The starting design is an antibody Fv modelled against 4-hydroxy-4-methyl-2-oxoglutarate aldolase from Pseudomonas. All structures and binding effects described here are computed, and none has been measured.

Target sequence: MTTCSSRVSTADLCDLYWDSIGPNIQQAFPGLVSLGGKRTCAGRAMTVTCVDDNVLIRELVSSPGNGQVLVIDGGASANRALLGDVQTAKAMNNGWAGLVINGYVRDRELLALLPFAVFALGTVPLRPLKTGAGHLGGAVSFLNITIAQGDWVYVDSDGLIVSKRALELPAEALTEQ

Starting design: VH: QVQLVQSGAEVKKPGSSVKVSCKASGGTFSNLDISWVRQAPGQGLEWMGWIDDDEVRLNYAQKFQGRVIITADESSNTAYMELNSLKSEDTAVYYCAKYAVIDFDRGSDQPGPIRFIWGQGTMVTVSS VL: DIVLTQTPLSLPVSLGDQASISCRSSQSLLYGSGETLLHWYLQKPGQSPKLLIYKASNRSSGVPDRFSGSGSGTDFTLKISRVEAEDLGVYFCSQNYRGAIMTFGAGTKLELK

Predicted starting complex, target first:
Amino acid sequence: MTTCSSRVSTADLCDLYWDSIGPNIQQAFPGLVSLGGKRTCAGRAMTVTCVDDNVLIRELVSSPGNGQVLVIDGGASANRALLGDVQTAKAMNNGWAGLVINGYVRDRELLALLPFAVFALGTVPLRPLKTGAGHLGGAVSFLNITIAQGDWVYVDSDGLIVSKRALELPAEALTEQ
Amino acid sequence: QVQLVQSGAEVKKPGSSVKVSCKASGGTFSNLDISWVRQAPGQGLEWMGWIDDDEVRLNYAQKFQGRVIITADESSNTAYMELNSLKSEDTAVYYCAKYAVIDFDRGSDQPGPIRFIWGQGTMVTVSS
Amino acid sequence: DIVLTQTPLSLPVSLGDQASISCRSSQSLLYGSGETLLHWYLQKPGQSPKLLIYKASNRSSGVPDRFSGSGSGTDFTLKISRVEAEDLGVYFCSQNYRGAIMTFGAGTKLELK
């Protein structure tokens, strides 16, 4: 009996797609830390920009995720957290694959209990503002990469890679560890 | 598309209370972050308060503090505004509003434009 | 509290005229790296307000391009390049710079001469 794992390994993907690194596959600079109970995720990016505010995030996480990764560009602002465990649980329950955040979150100990991927720059305790500032979609740029709406993202504890096309996750690479 | 549908007009006596409902309908349920605004006859718009479904702090205009209660019921997709100790100057049209509605096209992973939407209004008349 | 002052309060026009409505804020509405949290609504008699312009200059979905918004900091303008009959009503500016607390201008009635 064969059990296939859909485990994401960014290192294995980079090895498999060696010749595509640079023009077709981008590797982010370090800076993301894994804060959720799940340490990997992959999917098409839904992009949003919001600095110190989470009204648009709250709308998105309350909507069906359809296996997408929510990519939130908070401008790397450490002034306020963009979300905590309540909004993260909504994302998990609505079928989002995970969160990738150029910014800060809160409720770290509770986030670790959720079986869901949360990658962010770190934590700060202040709650976000509720103005509705920000915008949906388009391209976001941080950590020396650019992620357009609908790009494929793959993230684990080693880092984040971005591709215009879905990458195949080889089950055989996982079994040879 | 999501719309906000409010309860019908009411006639109330001074000193009584009114509870206006605001139901999200016509699409996928969104969160119930709902603002309440009123408009007295011939007057401008006056913000009353807002509910934030993950927040314990109440966000009421100081003028209404102690008289207004804003709540939400996720199971019925309905928000409520209750105004107590009614006076004749509380005669107004009461609106609910939501200023970050995101719709998704069927079969598309791309969001539609952000909408700011208002309910149709509820006339509350306070008279003896 | 942030006070929004609209001028004029009444604007008589003929159809086809250009119309211009001013809104002045008691403090800057500039947020984040460039967003301005000022919005424009049209309210027709017996109807709820409908969003025309959000964040100073962005037309809401379905709003004709004869409507434009401009301004920065504290001074904002709504322009209608060629007034049509369906444009008649009361125009409000609105702000939500502090998030949960909103204020509105007193309104400008656009009406036929």

Numbering runs sequentially along each chain. Binder residues are marked heavy or light, and unmarked residues belong to the target.

The heavy chain sits against the target's helices. Heavy Asp33, Asp53 and Asp54 form salt bridges with Arg58, heavy Lys98 pairs with Glu59, and heavy CDR-H3 lays hydrophobic side chains over Met46, Leu56, Leu60 and Leu136. The light chain mainly meets the loop from Leu129 to Gly134, often through its backbone. Each mutant is built from, and compared with, the working design, meaning the best so far.

Heavy Asp33 pairs with Arg58 but lies near the like-charged Glu59, while light Gly99 grazes Lys130 and Thr131. What does heavy D33Q with light G99R do?

Prediction: The mutant is predicted to bind more weakly. Heavy Gln33 rests on Arg58 without a salt bridge, and light Arg99 adds no firm contact. The lost charge pair may cost more than removing the repulsion gains.

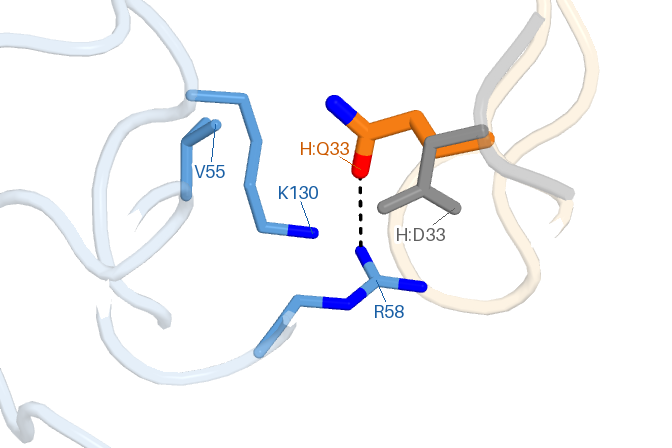
Heavy D33Q is shown with Val55, Arg58 and Lys130, with the old side chain gray, the new one orange and target residues blue. Throughout, dashed lines are the polar contacts of just the one model drawn; the text follows the consensus of the predictions, so the two can differ.

Light Glu35 packs on Ala133 and Gly134 and hydrogen bonds to the Gly134 backbone, while light Asn96 bonds to the Thr131 backbone. How does light E35D/N96D fare?

Prediction: Predicted affinity falls sharply, and the complex cannot be placed with confidence. Shortened reach at light 35 or a poorly solvated charge at light 96 could be responsible, but no contacts are available to check.

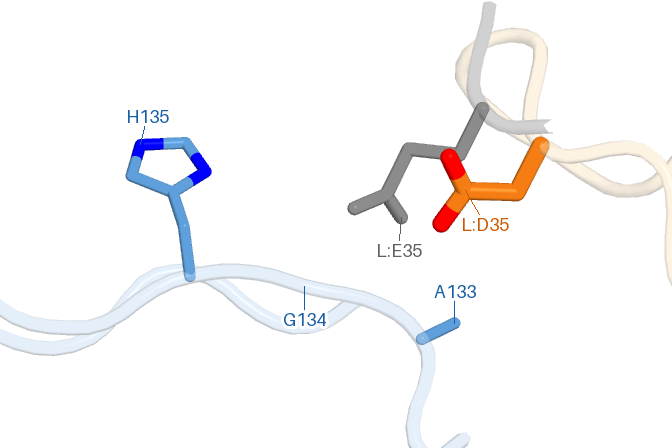
Light E35D is shown with Ala133, Gly134 and His135.

Heavy Pro111 lies against Met46 and Leu136, and light Gly99 skims the target loop. What follows from heavy P111D with light G99A?

Prediction: The pair is predicted to diminish binding greatly, leaving no reliable pose. A carboxylate would plausibly suit this hydrophobic patch poorly, and losing proline may loosen CDR-H3, though the alanine could also contribute.

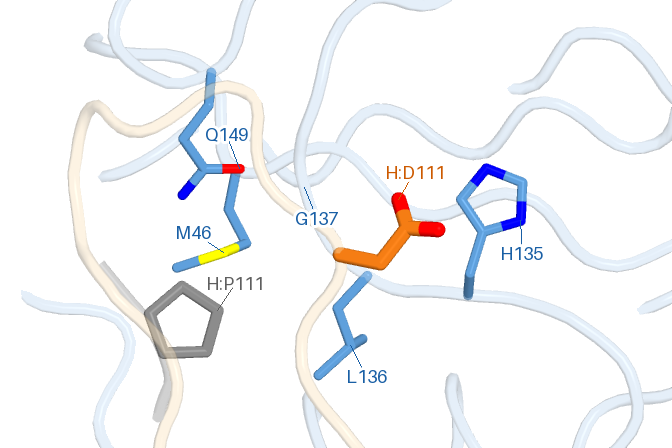
Heavy P111D, laid onto the earlier design's pose, is shown with Met46, His135, Leu136, Gly137 and Gln149.

Light Lys55 hydrogen bonds to the backbone of Gly132 and Gly134, and light Tyr97 brushes Thr131. What is the effect of light K55V/Y97G?

Prediction: The predicted effect is negative. Light Val55 makes no lasting contact, and heavy Tyr99 and light Tyr31 also lose backbone hydrogen bonds. Those wider losses suggest that the binder's loops shift, perhaps because glycine removes support.

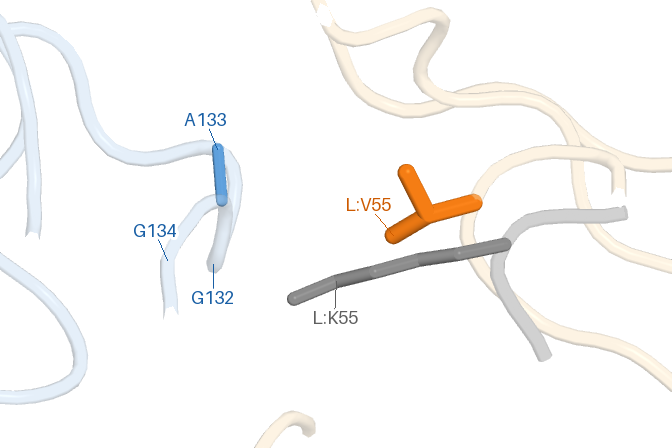
Light K55V is shown with Gly132, Ala133 and Gly134.

Heavy Asn31 hydrogen bonds to Glu59, and heavy Asp53 pairs with both Arg58 and Lys90. How does heavy N31D/D53P compare?

Prediction: Predicted affinity falls. Heavy Asp31 takes over both salt bridges but gives up the bond to Glu59, and heavy Pro53 hardly reaches Arg58. The acid may be less useful in its new place, or proline may strain CDR-H2.

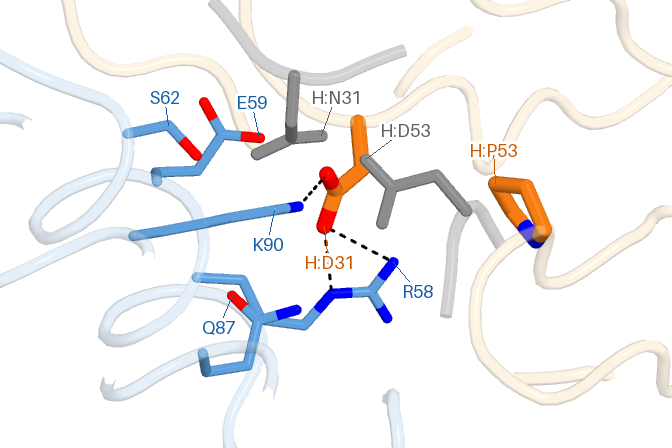
Heavy N31D/D53P is shown with Arg58, Glu59, Ser62, Gln87 and Lys90.

Heavy Ile102 packs on Glu59, Leu60 and Leu136, and heavy Asp53 holds its salt bridges. What happens with heavy D53W/I102W?

Prediction: This mutant is predicted to bind more weakly. Heavy Trp53 only grazes Arg58, and heavy Trp102 finds no stable contact. Although heavy Asp54 picks up Lys90, the bulky rings apparently replace neither the charge nor the fitted packing.

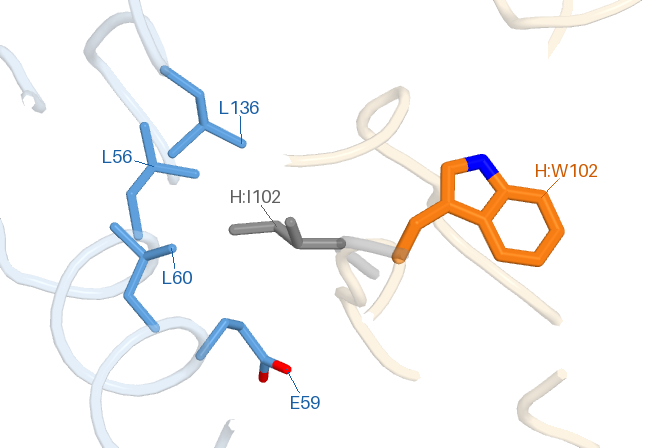
Heavy I102W is shown with Leu56, Glu59, Leu60 and Leu136.

Heavy Gly112 is in marginal contact with Leu136, and light Leu37 packs on Thr131. What comes of heavy G112A with light L37F?

Prediction: The substitutions are predicted to diminish binding. Light Phe37 reaches Ala133 as well as Thr131, but heavy Tyr99 and light Tyr31 lose backbone hydrogen bonds. The added bulk may push these neighbors out of position.

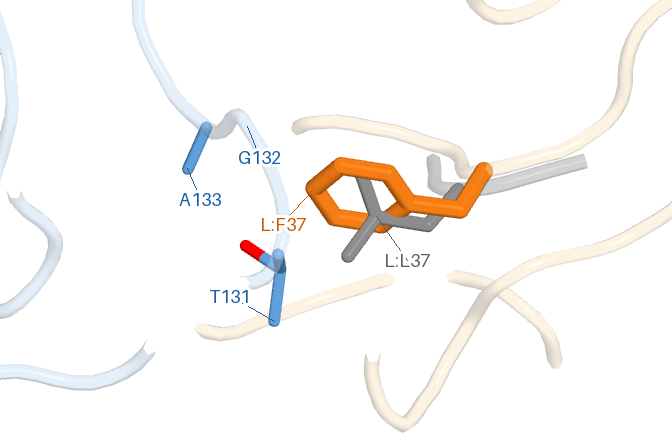
Light L37F is shown with Thr131, Gly132 and Ala133.

Heavy Gln110 brushes Gln149, and light Gly32 has no regular partner on the target. What does heavy Q110T with light G32S bring?

Prediction: Predicted affinity rises, and this becomes the working design. Heavy Thr110 makes no persistent contact, light Ser32 grazes Val51 and Asp52, and heavy Asp109 gains a hydrogen bond to Asn66. These small changes do not clearly explain the gain.

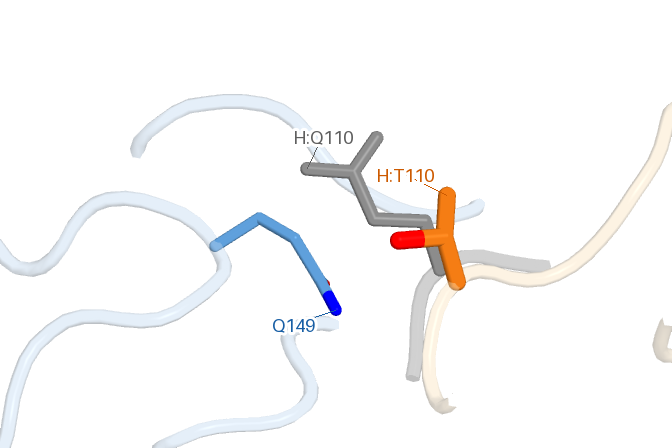
Heavy Q110T is shown with Gln149.

Heavy Ser30 sits at the edge of Ser62, and light Asn96 bonds to the Thr131 backbone. How does heavy S30T with light N96H perform?

Prediction: The pair is predicted to boost binding, and both substitutions are kept. Heavy Thr30 still only brushes Ser62, light His96 preserves the hydrogen bond, and heavy Asp52 gains a salt bridge with Arg58. Any benefit may be indirect, through loop positioning.

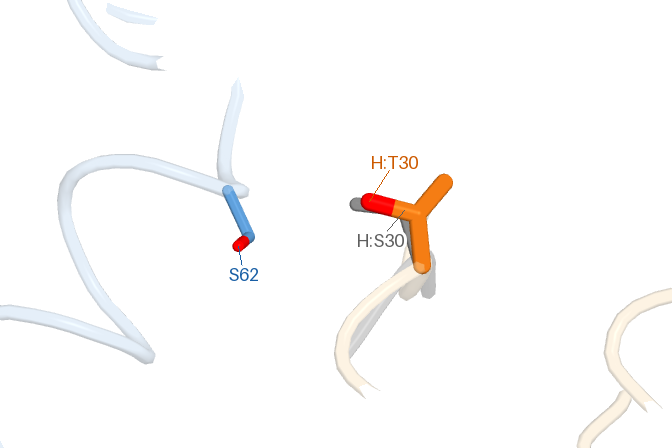
Heavy S30T is shown with Ser62.

Heavy Phe29 and heavy Val101 each make only glancing contact with Glu59. What is the result of heavy F29S/V101L?

Prediction: The mutant is predicted to bind more tightly and becomes the working design. Heavy Ser29 hydrogen bonds to the side chain and backbone of Glu59, and heavy Thr30 now bonds to the Ser62 backbone. Heavy Leu101 packs on Glu59, while heavy Ile102 leaves Glu59 and Leu60. The small hydroxyl side chain probably lets CDR-H1 settle closer to the helix, though the leucine may share the credit.

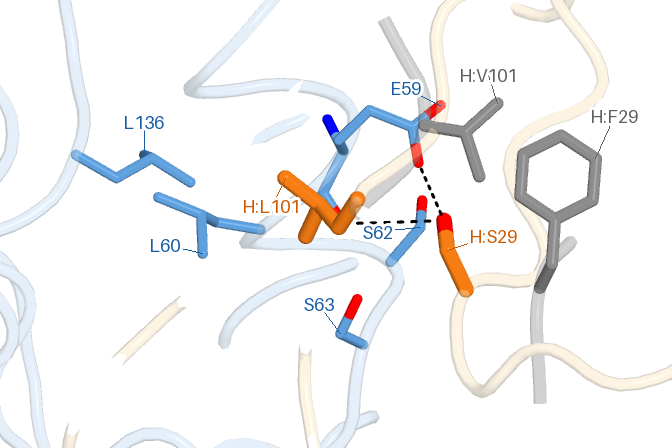
Heavy F29S/V101L is shown with Glu59, Leu60, Ser62, Ser63 and Leu136.

Heavy Ile114 packs on Leu56, and light Tyr97 lies at the fringe of Thr131. Where does heavy I114V with light Y97V lead?

Prediction: Predicted affinity is essentially unchanged, so the working design stays. Each valine keeps its predecessor's contact, suggesting that both sites accept a smaller branched hydrophobic residue.

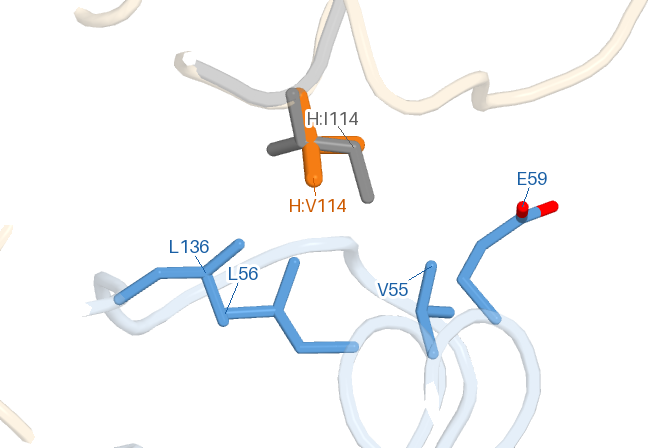
Heavy I114V is shown with Val55, Leu56, Glu59 and Leu136.

Light Ser33 rests on Val51, and light Leu37 now covers Thr131 and Ala133. What does light S33T/L37F do?

Prediction: The predicted effect is negative. Both residues keep their partners, but light Glu35 and light Lys55 lose backbone hydrogen bonds to Gly134 and Gly132, respectively. Both mutants with light Phe37 shed nearby bonds, which suggests crowding, although neither tests it alone.

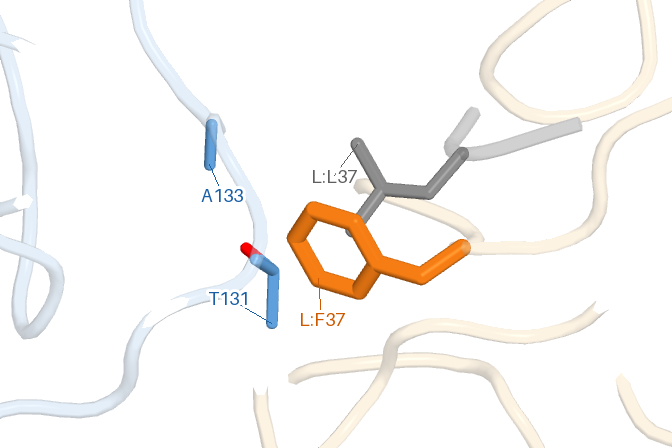
Light L37F is shown with Thr131 and Ala133.

Light Tyr31 bonds to the Val51 backbone and packs on Leu129 and Ala133, while light Gly99 skims Lys130 and Thr131. How does light Y31H/G99S fare?

Prediction: The predicted effect is neutral, and the mutant is set aside. Light His31 retains only Ala133, and light Ser99 grazes Lys130. A new backbone hydrogen bond between light Ala100 and Lys130 may offset the losses.

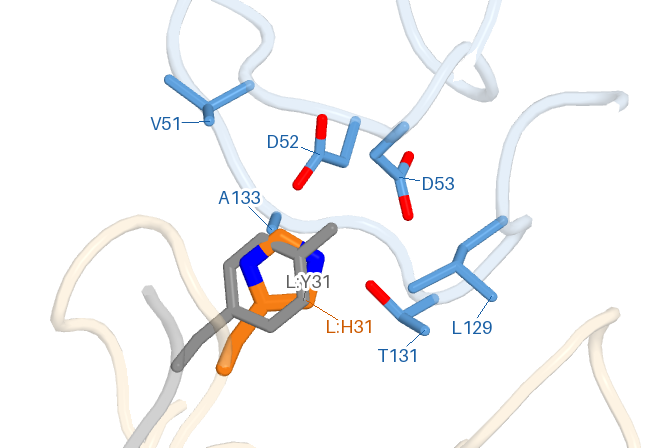
Light Y31H is shown with Val51, Asp52, Asp53, Leu129, Thr131 and Ala133.

Heavy Arg57 lies near the like-charged Arg127, and light Ala100 lightly touches Lys130. What follows from heavy R57E with light A100P?

Prediction: Predicted affinity rises, and both substitutions enter the working design. Heavy Glu57 forms salt bridges with Arg127 and Lys130, displacing heavy Glu55 as the partner of Arg127, and light Pro100 packs on Lys130. Turning repulsion into attraction is a likely reason, possibly helped by the proline.

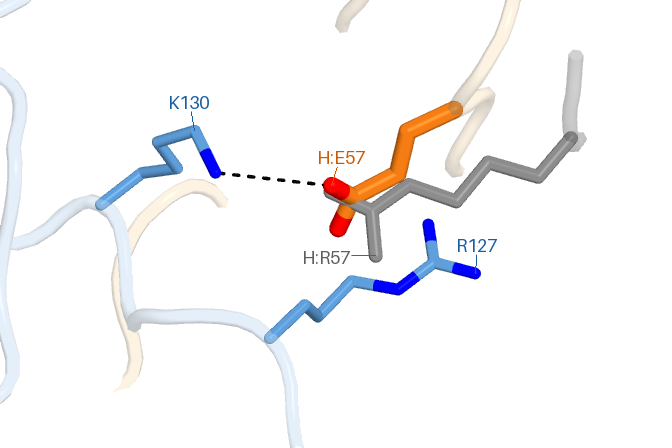
Heavy R57E is shown with Arg127 and Lys130.

Heavy Thr30 hydrogen bonds to the Ser62 backbone, and heavy Asn31 now packs on Arg58 and Glu59. What happens with heavy T30N/N31D?

Prediction: The mutant is predicted to bind more weakly. Heavy Asn30 keeps only the backbone-to-backbone bond. Heavy Asp31 pairs with Arg58 but sits near Glu59, whose backbone bond to heavy Ser29 disappears. Repulsion from Glu59 and the missing threonine hydroxyl may both matter.

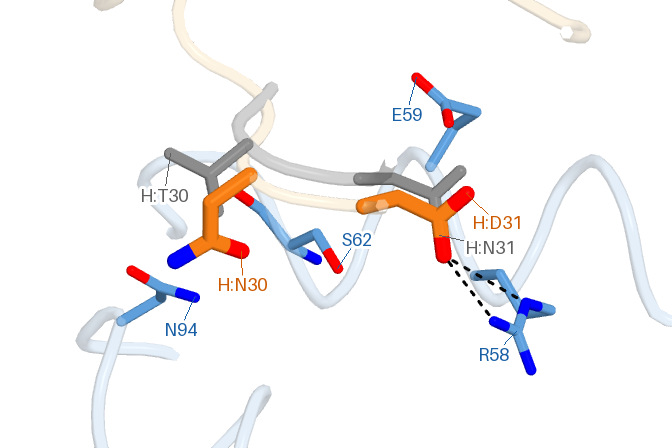
Heavy T30N/N31D is shown with Arg58, Glu59, Ser62 and Asn94.

The backbone of heavy Asp109 hydrogen bonds to Gln149, and light Lys55 bonds to the Gly134 backbone. What is the effect of heavy D109S with light K55N?

Prediction: Predicted affinity holds about level, and the working design is retained. Both bonds disappear, but heavy Gly112 gains a backbone bond with Leu136, and CDR-H3 adds packing on Val55 and Gly138. These may compensate, so light Lys55 does not appear indispensable.

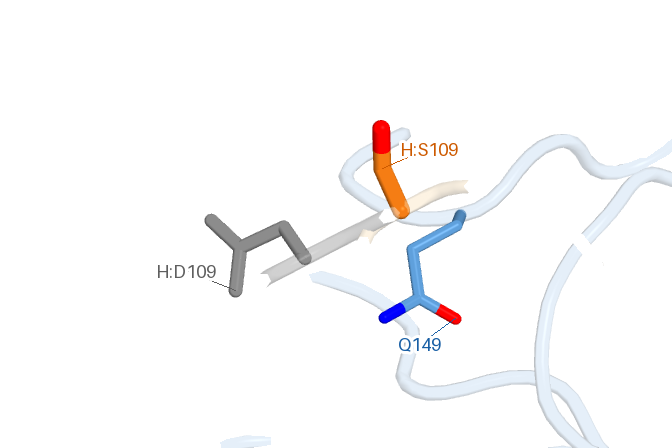
Heavy D109S is shown with Gln149, with the old binder laid onto the new pose.

The best design overall carries heavy F29S/S30T/R57E/V101L/Q110T and light G32S/N96H/A100P. It is predicted to bind far more tightly than the start, with a confidently modelled interface.

Final design: VH: QVQLVQSGAEVKKPGSSVKVSCKASGGTSTNLDISWVRQAPGQGLEWMGWIDDDEVELNYAQKFQGRVIITADESSNTAYMELNSLKSEDTAVYYCAKYALIDFDRGSDTPGPIRFIWGQGTMVTVSS VL: DIVLTQTPLSLPVSLGDQASISCRSSQSLLYSSGETLLHWYLQKPGQSPKLLIYKASNRSSGVPDRFSGSGSGTDFTLKISRVEAEDLGVYFCSQHYRGPIMTFGAGTKLELK

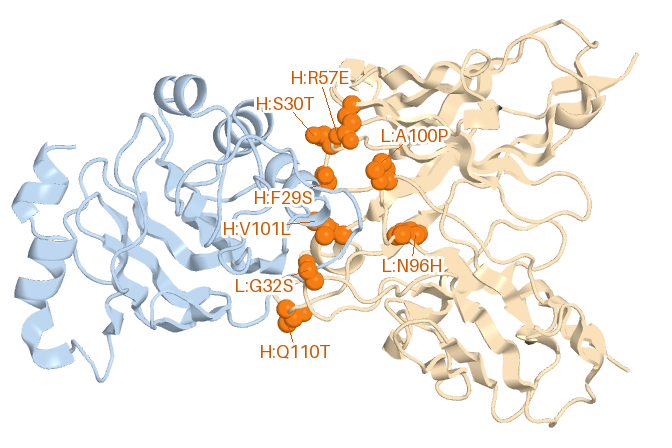
The whole final complex is shown with the target pale blue, the binder pale orange and side chains that differ from the start as orange spheres.

Because substitutions came in pairs, lessons about single positions remain inferences. The predictions favor acids facing the target's basic residues: heavy Asp33, Asp53 and Asp54 at Arg58, the latter two also at Lys90, and heavy Glu57 at Arg127 and Lys130. Around Glu59 and Ser62, they favor small hydroxyl side chains at heavy 29 and 30, a neutral heavy Asn31 and the positive heavy Lys98.

The patch of Met46, Leu56, Leu60 and Leu136 suits nonpolar residues such as heavy Leu101, Phe104, Pro111 and Ile114 or Val114. The loop from Leu129 to Gly134 suits backbone hydrogen bonds, as from heavy Tyr99 and light Glu35, with compact packing from light Leu37 and Pro100.

The predictions argue against removing the acid at heavy 33 or 53, adding one at heavy 31, and placing large rings at heavy 102 or light 37. The largest predicted losses accompany aspartate at heavy 111 or at light 35 and 96, where the target offers hydrophobic surface or backbone rather than a matching charge.